The target is ssp-1, a fungal peptidyl-prolyl cis-trans isomerase. Its site combines a largely hydrophobic pocket with serine-rich stretches, exposed aromatic rings and many lysines and arginines.

Target sequence: MSNTIETGLPEDWEVRHSQSKNLPYYFNSATKTSRWEPPSGTDVDKLKIYMAKYHSPTSQQQQQQQQQQPQGKIRCAHLLVKHNQSRRPSSWRESEITRTKQEALTTLQGFEQRIKSGSISLGELALTESDCSSARKRGDLGYFGRGDMQKEFEDAAFALKPGEISGIVDTASGLHLIERLE

The starting binder, a helical miniprotein of 92 residues: GVEEEEREAERFIKEVLRKVGLKFSRELAELLRHLIEDYVDMDDPLSLREIDLVMEEYYKKEGMGPEEQERKVKEIFELVKRKIDEMIERDR

This is the structural model for those sequences.
């Protein structure tokens, strides 16, 4: 059994996995080059068979992935408005945040009203308005459990059902709206 | 305070890029600095994917292939994660 026949890839090419992206890529051991797309000369039908057999979820892997979902963890997004009393009054939006806590509250209340009215989602608004770097991910913080976040944030987040949005949450970081995604 | 932590983070990031053999990029350095500060601020656990997302524009500008991307993101992640953990401990 040769590598080229089994994978469909040309000589010296192999399939590798990106942990950071959770995607396959192609690596040439002779040239040390790599690409996301199959290289020229690939037998695409053989590669499809190879990828389906060795690089796709199986029924057992799909069952294990569902059973291995983070127990005791939730997934949330948030929109953070910092103020001059935040423990770190700086963000990607402003190098020095000078707004008062009351101004931050007024701002976030306005955002809350727009989100409640359905005119914009929390995630869309977070892209431009959140003082957290998660803004670029629509506020998505991924999965976290108890003990991972500041207590005030944790308590509010874990009280939400999937799809719910919190009221305004006050932490040392600033003022948040939290949406439970999962 | 905050100004001192910003200068420390900037120095750290310049050293990280030098250690892993990447060209300095002010845009990348600013993104990493804000990421570090936000993760320290929120006590949020850092993930490999998070560093990878910050690096996306850098990869594109440098024409970096997936193998090099994967190697570099892992090196940066370990250094940045250690720094975030150290800063969280000092704030406690």
């Amino acid at each position: 059994m040769s590598n080229t026949i089994e994978t469909g890839l040309p000589e010296d090419w192999e399939v590798r996995h990106s942990q950071s992206k959770n995607l396959p890529y192609y690596f040439n051991s002779a040239t040390k080059t790599s690409r996301w797309e199959p290289p020229s000369g690939t037998d695409v039908d053989k590669l499809k068979i190879y990828m389906a057999k060795y690089h796709s979820p199986t029924s057992q892997q799909q069952q294990q992935q569902q059973q291995q979902q983070p127990q005791g963890k939730i997934r949330c997004a948030h929109l953070l408005v910092k103020h001059n009393q935040s423990r770190r009054p700086s963000s990607w939006r402003e190098s020095e945040i000078t707004r008062t806590k009351q101004e931050a509250l007024t701002t976030l209340q306005g955002f809350e009203q727009r989100i409640k009215s359905g005119s914009i989602s929390l995630g869309e608004l977070a892209l431009t308005e959140s003082d957290c770097s998660s803004a670029r991910k629509r506020g998505d913080l991924g999965y976290f459990g108890r003990g991972d976040m500041q207590k005030e944030f944790e308590d509010a987040a874990f009280a939400l059902k999937p799809g719910e949005i919190s009221g305004i949450v006050d932490t040392a970081s600033g003022l948040h709206l939290i949406e439970r995604l999962e | 305070g905050v100004e001192e932590e910003e200068r420390e983070a900037e120095r750290f990031i310049k050293e990280v890029l030098r250690k892993v053999g990447l060209k300095f990029s002010r845009e990348l350095a600013e993104l990493l600095r804000h990421l570090i500060e936000d993760y320290v601020d929120m006590d949020d656990p850092l993930s490999l994917r998070e560093i990878d997302l910050v690096m996306e524009e850098y990869y594109k500008k440098e024409g970096m292939g997936p193998e090099e991307q994967e190697r570099k993101v892992k090196e940066i992640f370990e250094l940045v994660k250690r720094k975030i953990d150290e800063m969280i401990e000092r704030d406690r």

Each step changes the parent, meaning the best design so far, and is judged against it. Changed residues always belong to the binder. All structures and binding outcomes here come from computation, and none has been measured.

Problem 1. L48, in helix 3, rests against target Q19 and S20. What does L48K do?

Solution. Predicted binding is much weaker, and the binder cannot be placed reliably. Lysine probably gives up the leucine's packing while bringing positive charge near target K21.

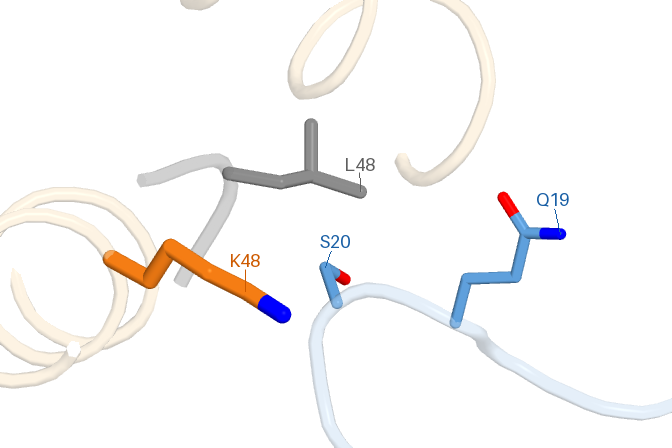
L48K laid onto the parent's pose by target Q19 and S20, with the old side chain gray, the new one orange and target residues blue. Each close-up shows one of several predicted models, with close polar atoms joined by dashes; some don't hold up in repeat predictions, and the text doesn't count them.

Problem 2. E50, in helix 3, lies against target K137 and forms a salt bridge with it. How does E50R fare?

Solution. It is strongly disfavored by the calculation, which settles on no clear complex. Reversing the charge likely turns attraction to K137 into repulsion.

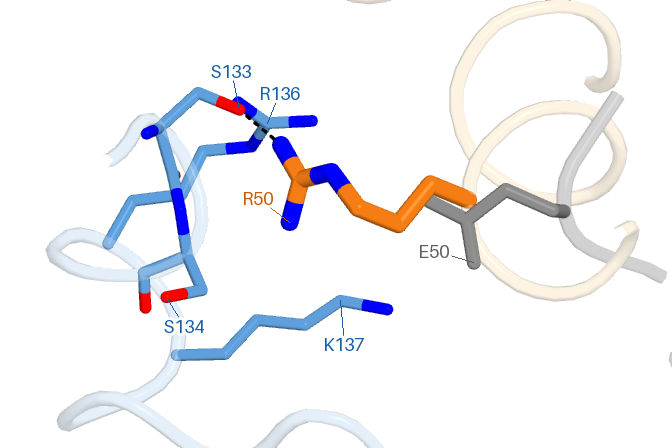
E50R with target S133, S134, R136 and K137.

Problem 3. D38, in helix 2, forms a salt bridge with target K82, sits against C132 and S133, and hydrogen bonds to the side chain and backbone of S133. What follows from D38N?

Solution. The variant underperforms badly in silico, with no dependable binding geometry. Asparagine is nearly the same size as aspartate, so the lost charge is the likeliest cause.

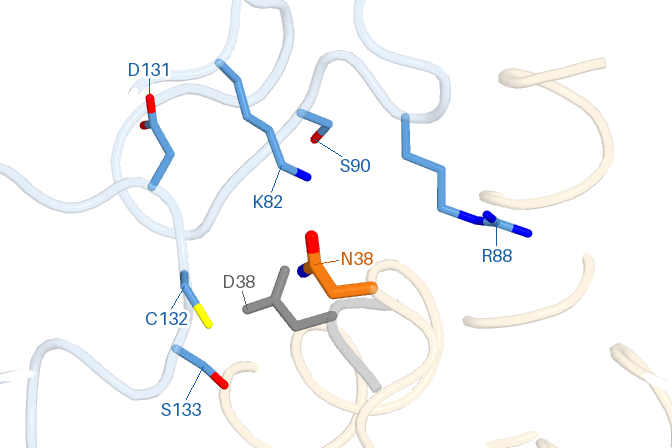
D38N overlaid on the parent's pose near target K82, C132 and S133.

Problem 4. E5, in helix 1, pairs with target R88, while D38 holds target K82 and S133. What happens with E5N and D38I together?

Solution. The pair is predicted to diminish binding greatly, and no trustworthy complex emerges. Two negative charges go, and an isoleucine side chain cannot hydrogen bond, but the two effects cannot be separated.

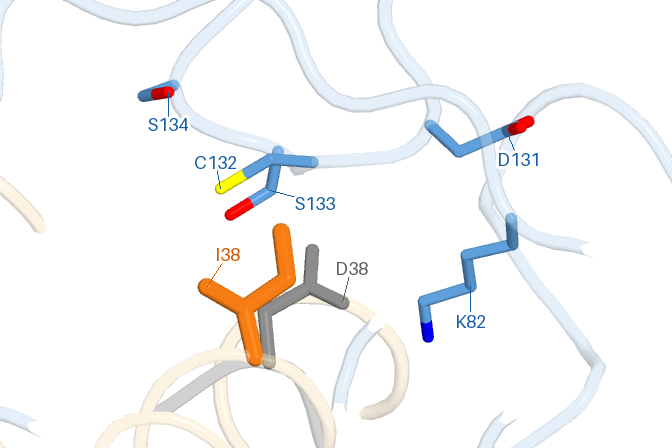
D38I overlaid on the parent's pose by target K82, C132 and S133.

Problem 5. L48 touches target Q19 and S20, and E50 pairs with target K137. What comes of combining L48H and E50W?

Solution. Predicted binding is far weaker, and the binder's placement is uncertain. Histidine may fit poorly, tryptophan cannot keep the salt bridge, and either or both could be responsible.

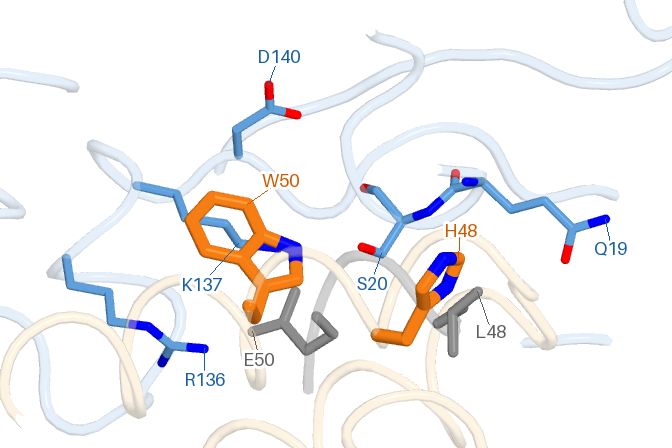
L48H and E50W laid onto the parent's pose, with target Q19, S20, R136 and K137.

Problem 6. M42, in helix 2, occupies the pocket formed by target H78, M149, F153 and H176. How does M42F compare?

Solution. The calculation heavily disfavors it and finds no convincing docking. Phenylalanine is also hydrophobic, but its rigid ring probably cannot adapt to the pocket as the slender, flexible methionine does.

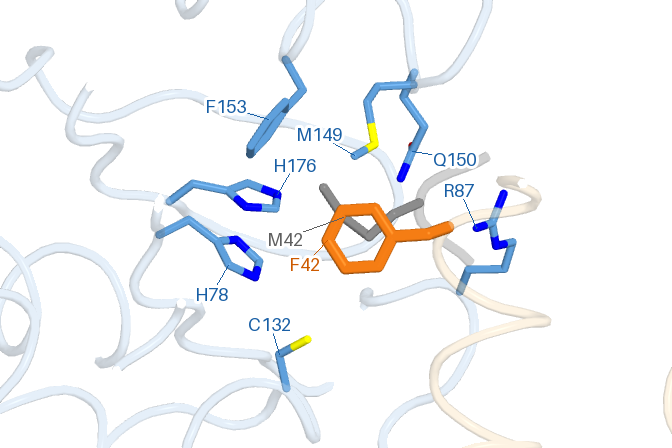
M42F among target H78, M149, F153 and H176.

Problem 7. D43, in the loop after helix 2, only grazes target D148. What is the effect of D43R?

Solution. It is predicted to boost binding, and this variant becomes the parent. R43 brushes target D148 and M149. With so little contact, the gain may come from replacing a negative charge near D148 with a positive one.

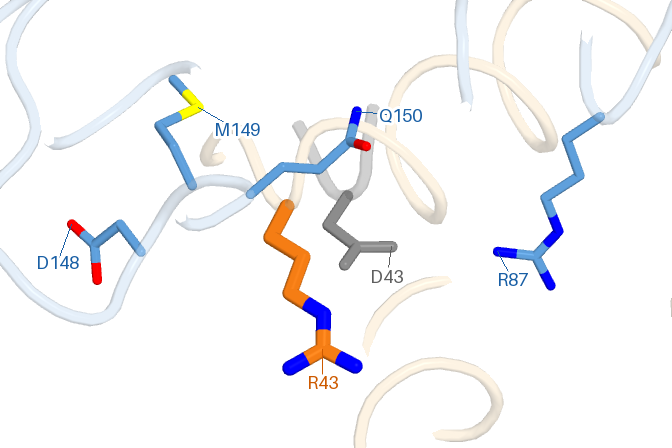
D43R beside target D148, M149 and Q150.

Problem 8. P45, in the same loop, makes faint contact with target Y143. What does P45I bring?

Solution. Predicted binding is weaker, so proline stays. I45 has no lasting partner, and the binder shifts. Its V40 gains a backbone hydrogen bond to target R87 and its D41 engages target K82 and S173, but its L31 leaves target R136 and its H34 leaves target S90 and S91. Proline may help set the loop's shape in this parent.

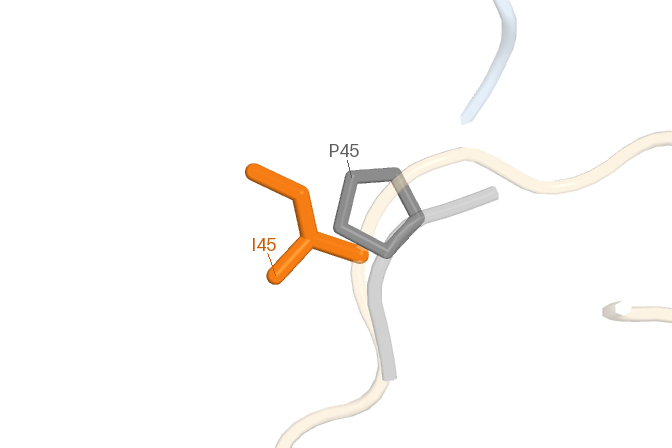
P45I with the old binder laid onto the new pose and no target residue close enough to draw.

Problem 9. M42 still sits among target H78, M149, F153 and H176. What about M42E?

Solution. It underperforms by a wide margin in silico and yields no reliable arrangement. Burying a charge is probably costly. Taken with M42F, this suggests that the pocket selects for both shape and nonpolar character.

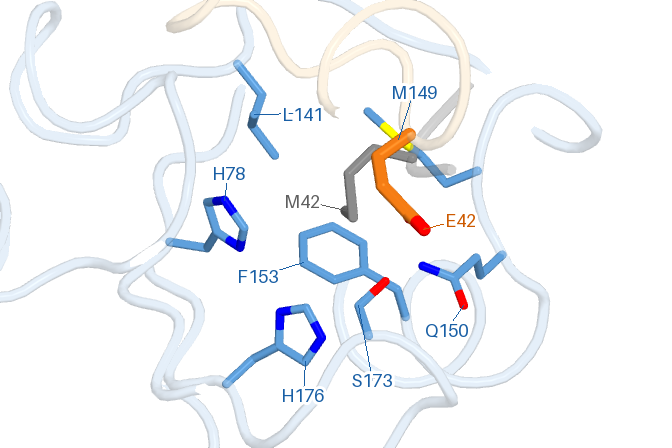
M42E overlaid on the parent's pose among target H78, M149, F153 and H176.

Problem 10. E50 has both packing and a salt bridge with target K137. How does the shorter acid of E50D do?

Solution. Predicted binding is stronger, and the change is carried forward. D50 keeps the salt bridge, while binder Q69 loses a hydrogen bond to target K21. A less flexible acid may be cheaper to hold in place, though the contacts alone do not explain the gain.

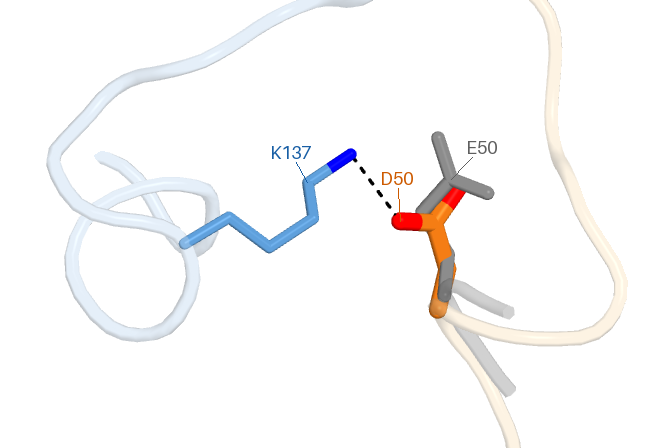
E50D next to target K137.

Problem 11. E67, in helix 4, forms a salt bridge with target R16, hydrogen bonds to Y25, lies against Y25 and F27, and bonds to S34 through its own backbone. What does E67T do?

Solution. Predicted binding is about the same, and the parent stays. T67 keeps the backbone bond and adds a side-chain hydrogen bond to S34, perhaps offsetting its lost contacts. Elsewhere, binder L35 gains packing with target S133, and binder E70 loses packing with target Q19.

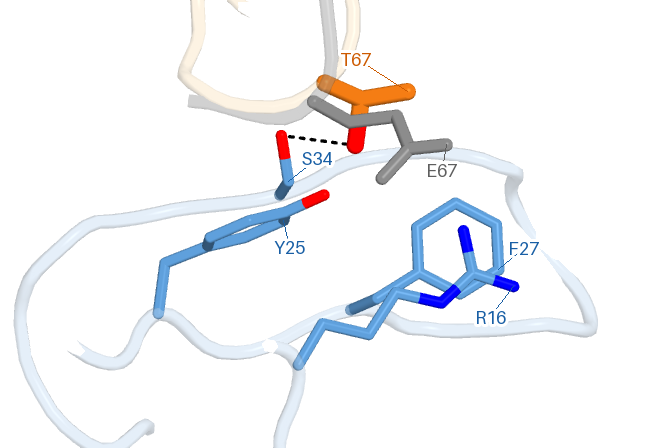
E67T with target R16, Y25, F27 and S34.

Problem 12. Q69, in helix 4, now only skims target K21 and W36. How does Q69Y fare?

Solution. The calculation has no real preference, so glutamine is kept. The tyrosine leans on K21 while binder E70 loses packing with target Q19, possibly an even trade.

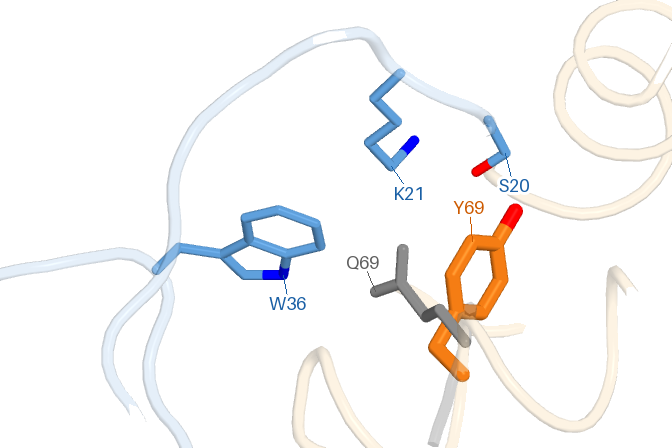
Q69Y near target S20, K21 and W36.

Problem 13. D38 retains its network with target K82, C132 and S133. What results from D38Q?

Solution. It is predicted to diminish binding sharply. Q38 touches C132 but loses the salt bridge and the bonds to S133. Binder L35 also loses its backbone bond to S133, although binder Q69 regains its bond to target K21. Every replacement tried at 38 removes the charge, suggesting that this spot needs a carboxylate.

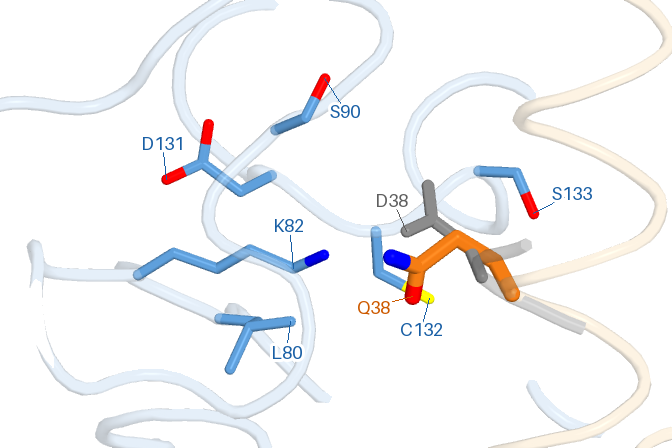
D38Q with target K82, C132 and S133.

Problem 14. Y59, in helix 3, is in marginal contact with target K21. What happens when Y59F removes its hydroxyl?

Solution. The variant runs about level with the parent in silico and is not kept. F59 has no persistent target contact, and binder L31 slips off target R136. The hydroxyl appears to contribute little.

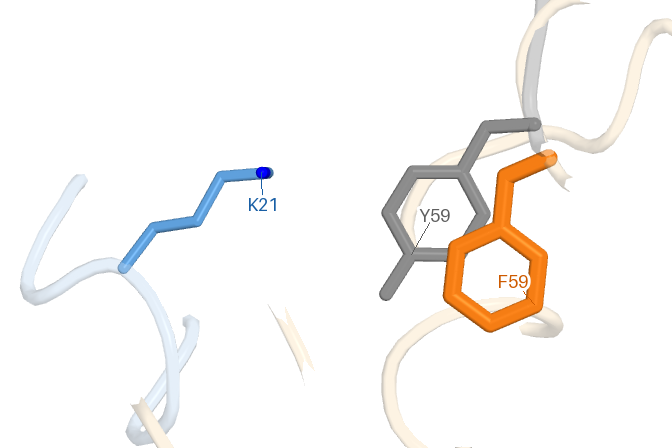
Y59F beside target K21.

Problem 15. E67 still engages target R16, Y25, F27 and S34. What is the effect of E67L?

Solution. Predicted binding is essentially unchanged, and glutamate remains. Leucine keeps the packing with F27 and the backbone bond to S34. Since threonine is tolerated too, the salt bridge to R16 seems dispensable.

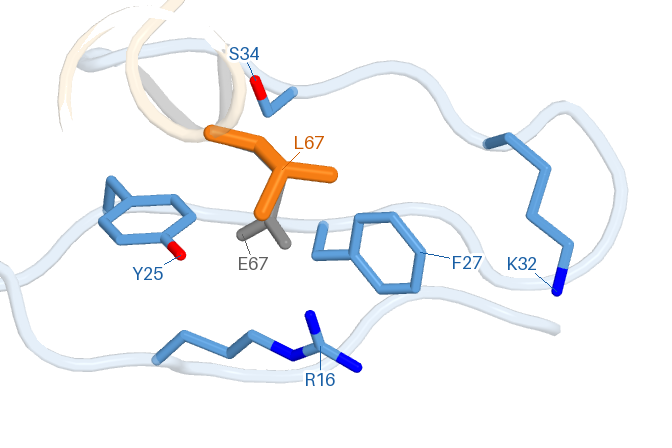
E67L with target R16, Y25, F27 and S34.

Problem 16. E30, in helix 2, has no regular target partner, while loop residue D44 lies against target L141 and M149. How do E30R and D44I fare together?

Solution. The variant far outperforms the parent in silico and replaces it. R30 hydrogen bonds to the backbone of target W92, and I44 rests on L141. Binder H34 gains a bond to the backbone of target S91, and binder L35 and Y39 settle against target S133, though Y39 loses a hydrogen bond to target K137. Isoleucine plausibly suits the nonpolar patch better than aspartate, and arginine may secure helix 2, but neither can be credited alone.

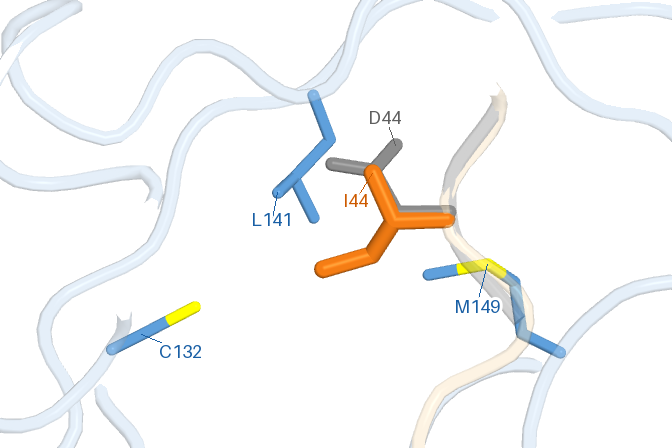
D44I with target C132, L141 and M149.

Problem 17. P45, now next to I44, lightly touches target L141 and Y143. What does P45I do in this parent?

Solution. Predicted binding hardly moves, and proline is retained. I45 just reaches Y143, and binder M42 loses contact with target S173. The same change is disfavored in step 8, so its cost seems to depend on the rest of the binder.

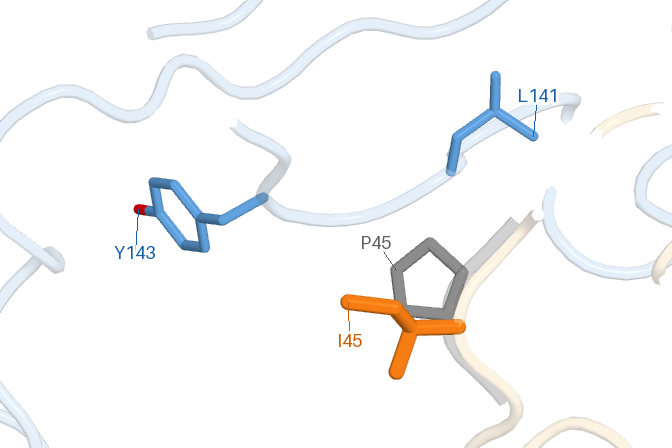
P45I near target L141 and Y143.

The best design overall comes from step 16 and carries E30R, D43R, D44I and E50D. Its predicted binding is far stronger than that of the start, and its interface is modelled with confidence.

Its sequence: GVEEEEREAERFIKEVLRKVGLKFSRELARLLRHLIEDYVDMRIPLSLRDIDLVMEEYYKKEGMGPEEQERKVKEIFELVKRKIDEMIERDR

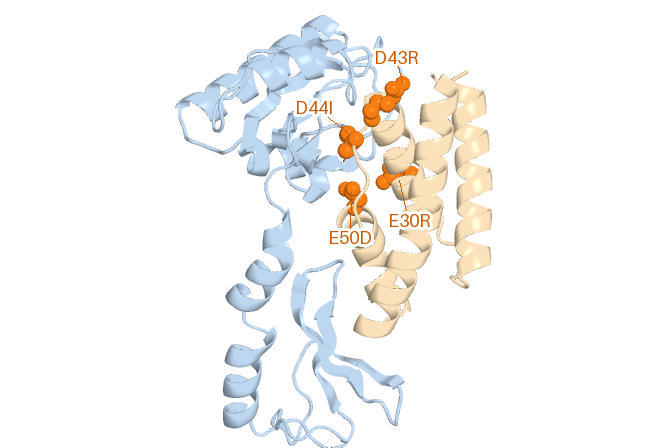
The whole final complex, with the target pale blue, the binder pale orange and side chains that differ from the start as orange spheres.

The predictions favor a binder anchored by helix 2, with aspartate at 38 to meet target K82 and S133, and flexible, nonpolar methionine at 42 in the pocket of target H78, F153 and H176. In helix 3 they favor leucine at 48 against target Q19 and S20, and an acid at 50, preferably aspartate, facing target K137. They also prefer arginine at 43 near target D148 and, tested only as a pair, arginine at 30 by target W92 with isoleucine at 44 on target L141.

Binder positions 59, 67 and 69 tolerate the replacements tried, and proline is the safer choice at 45. The calculations argue against neutral residues at 38, an aromatic ring or an acid at 42, and positive charge at 48 or 50, where the target presents lysines of its own.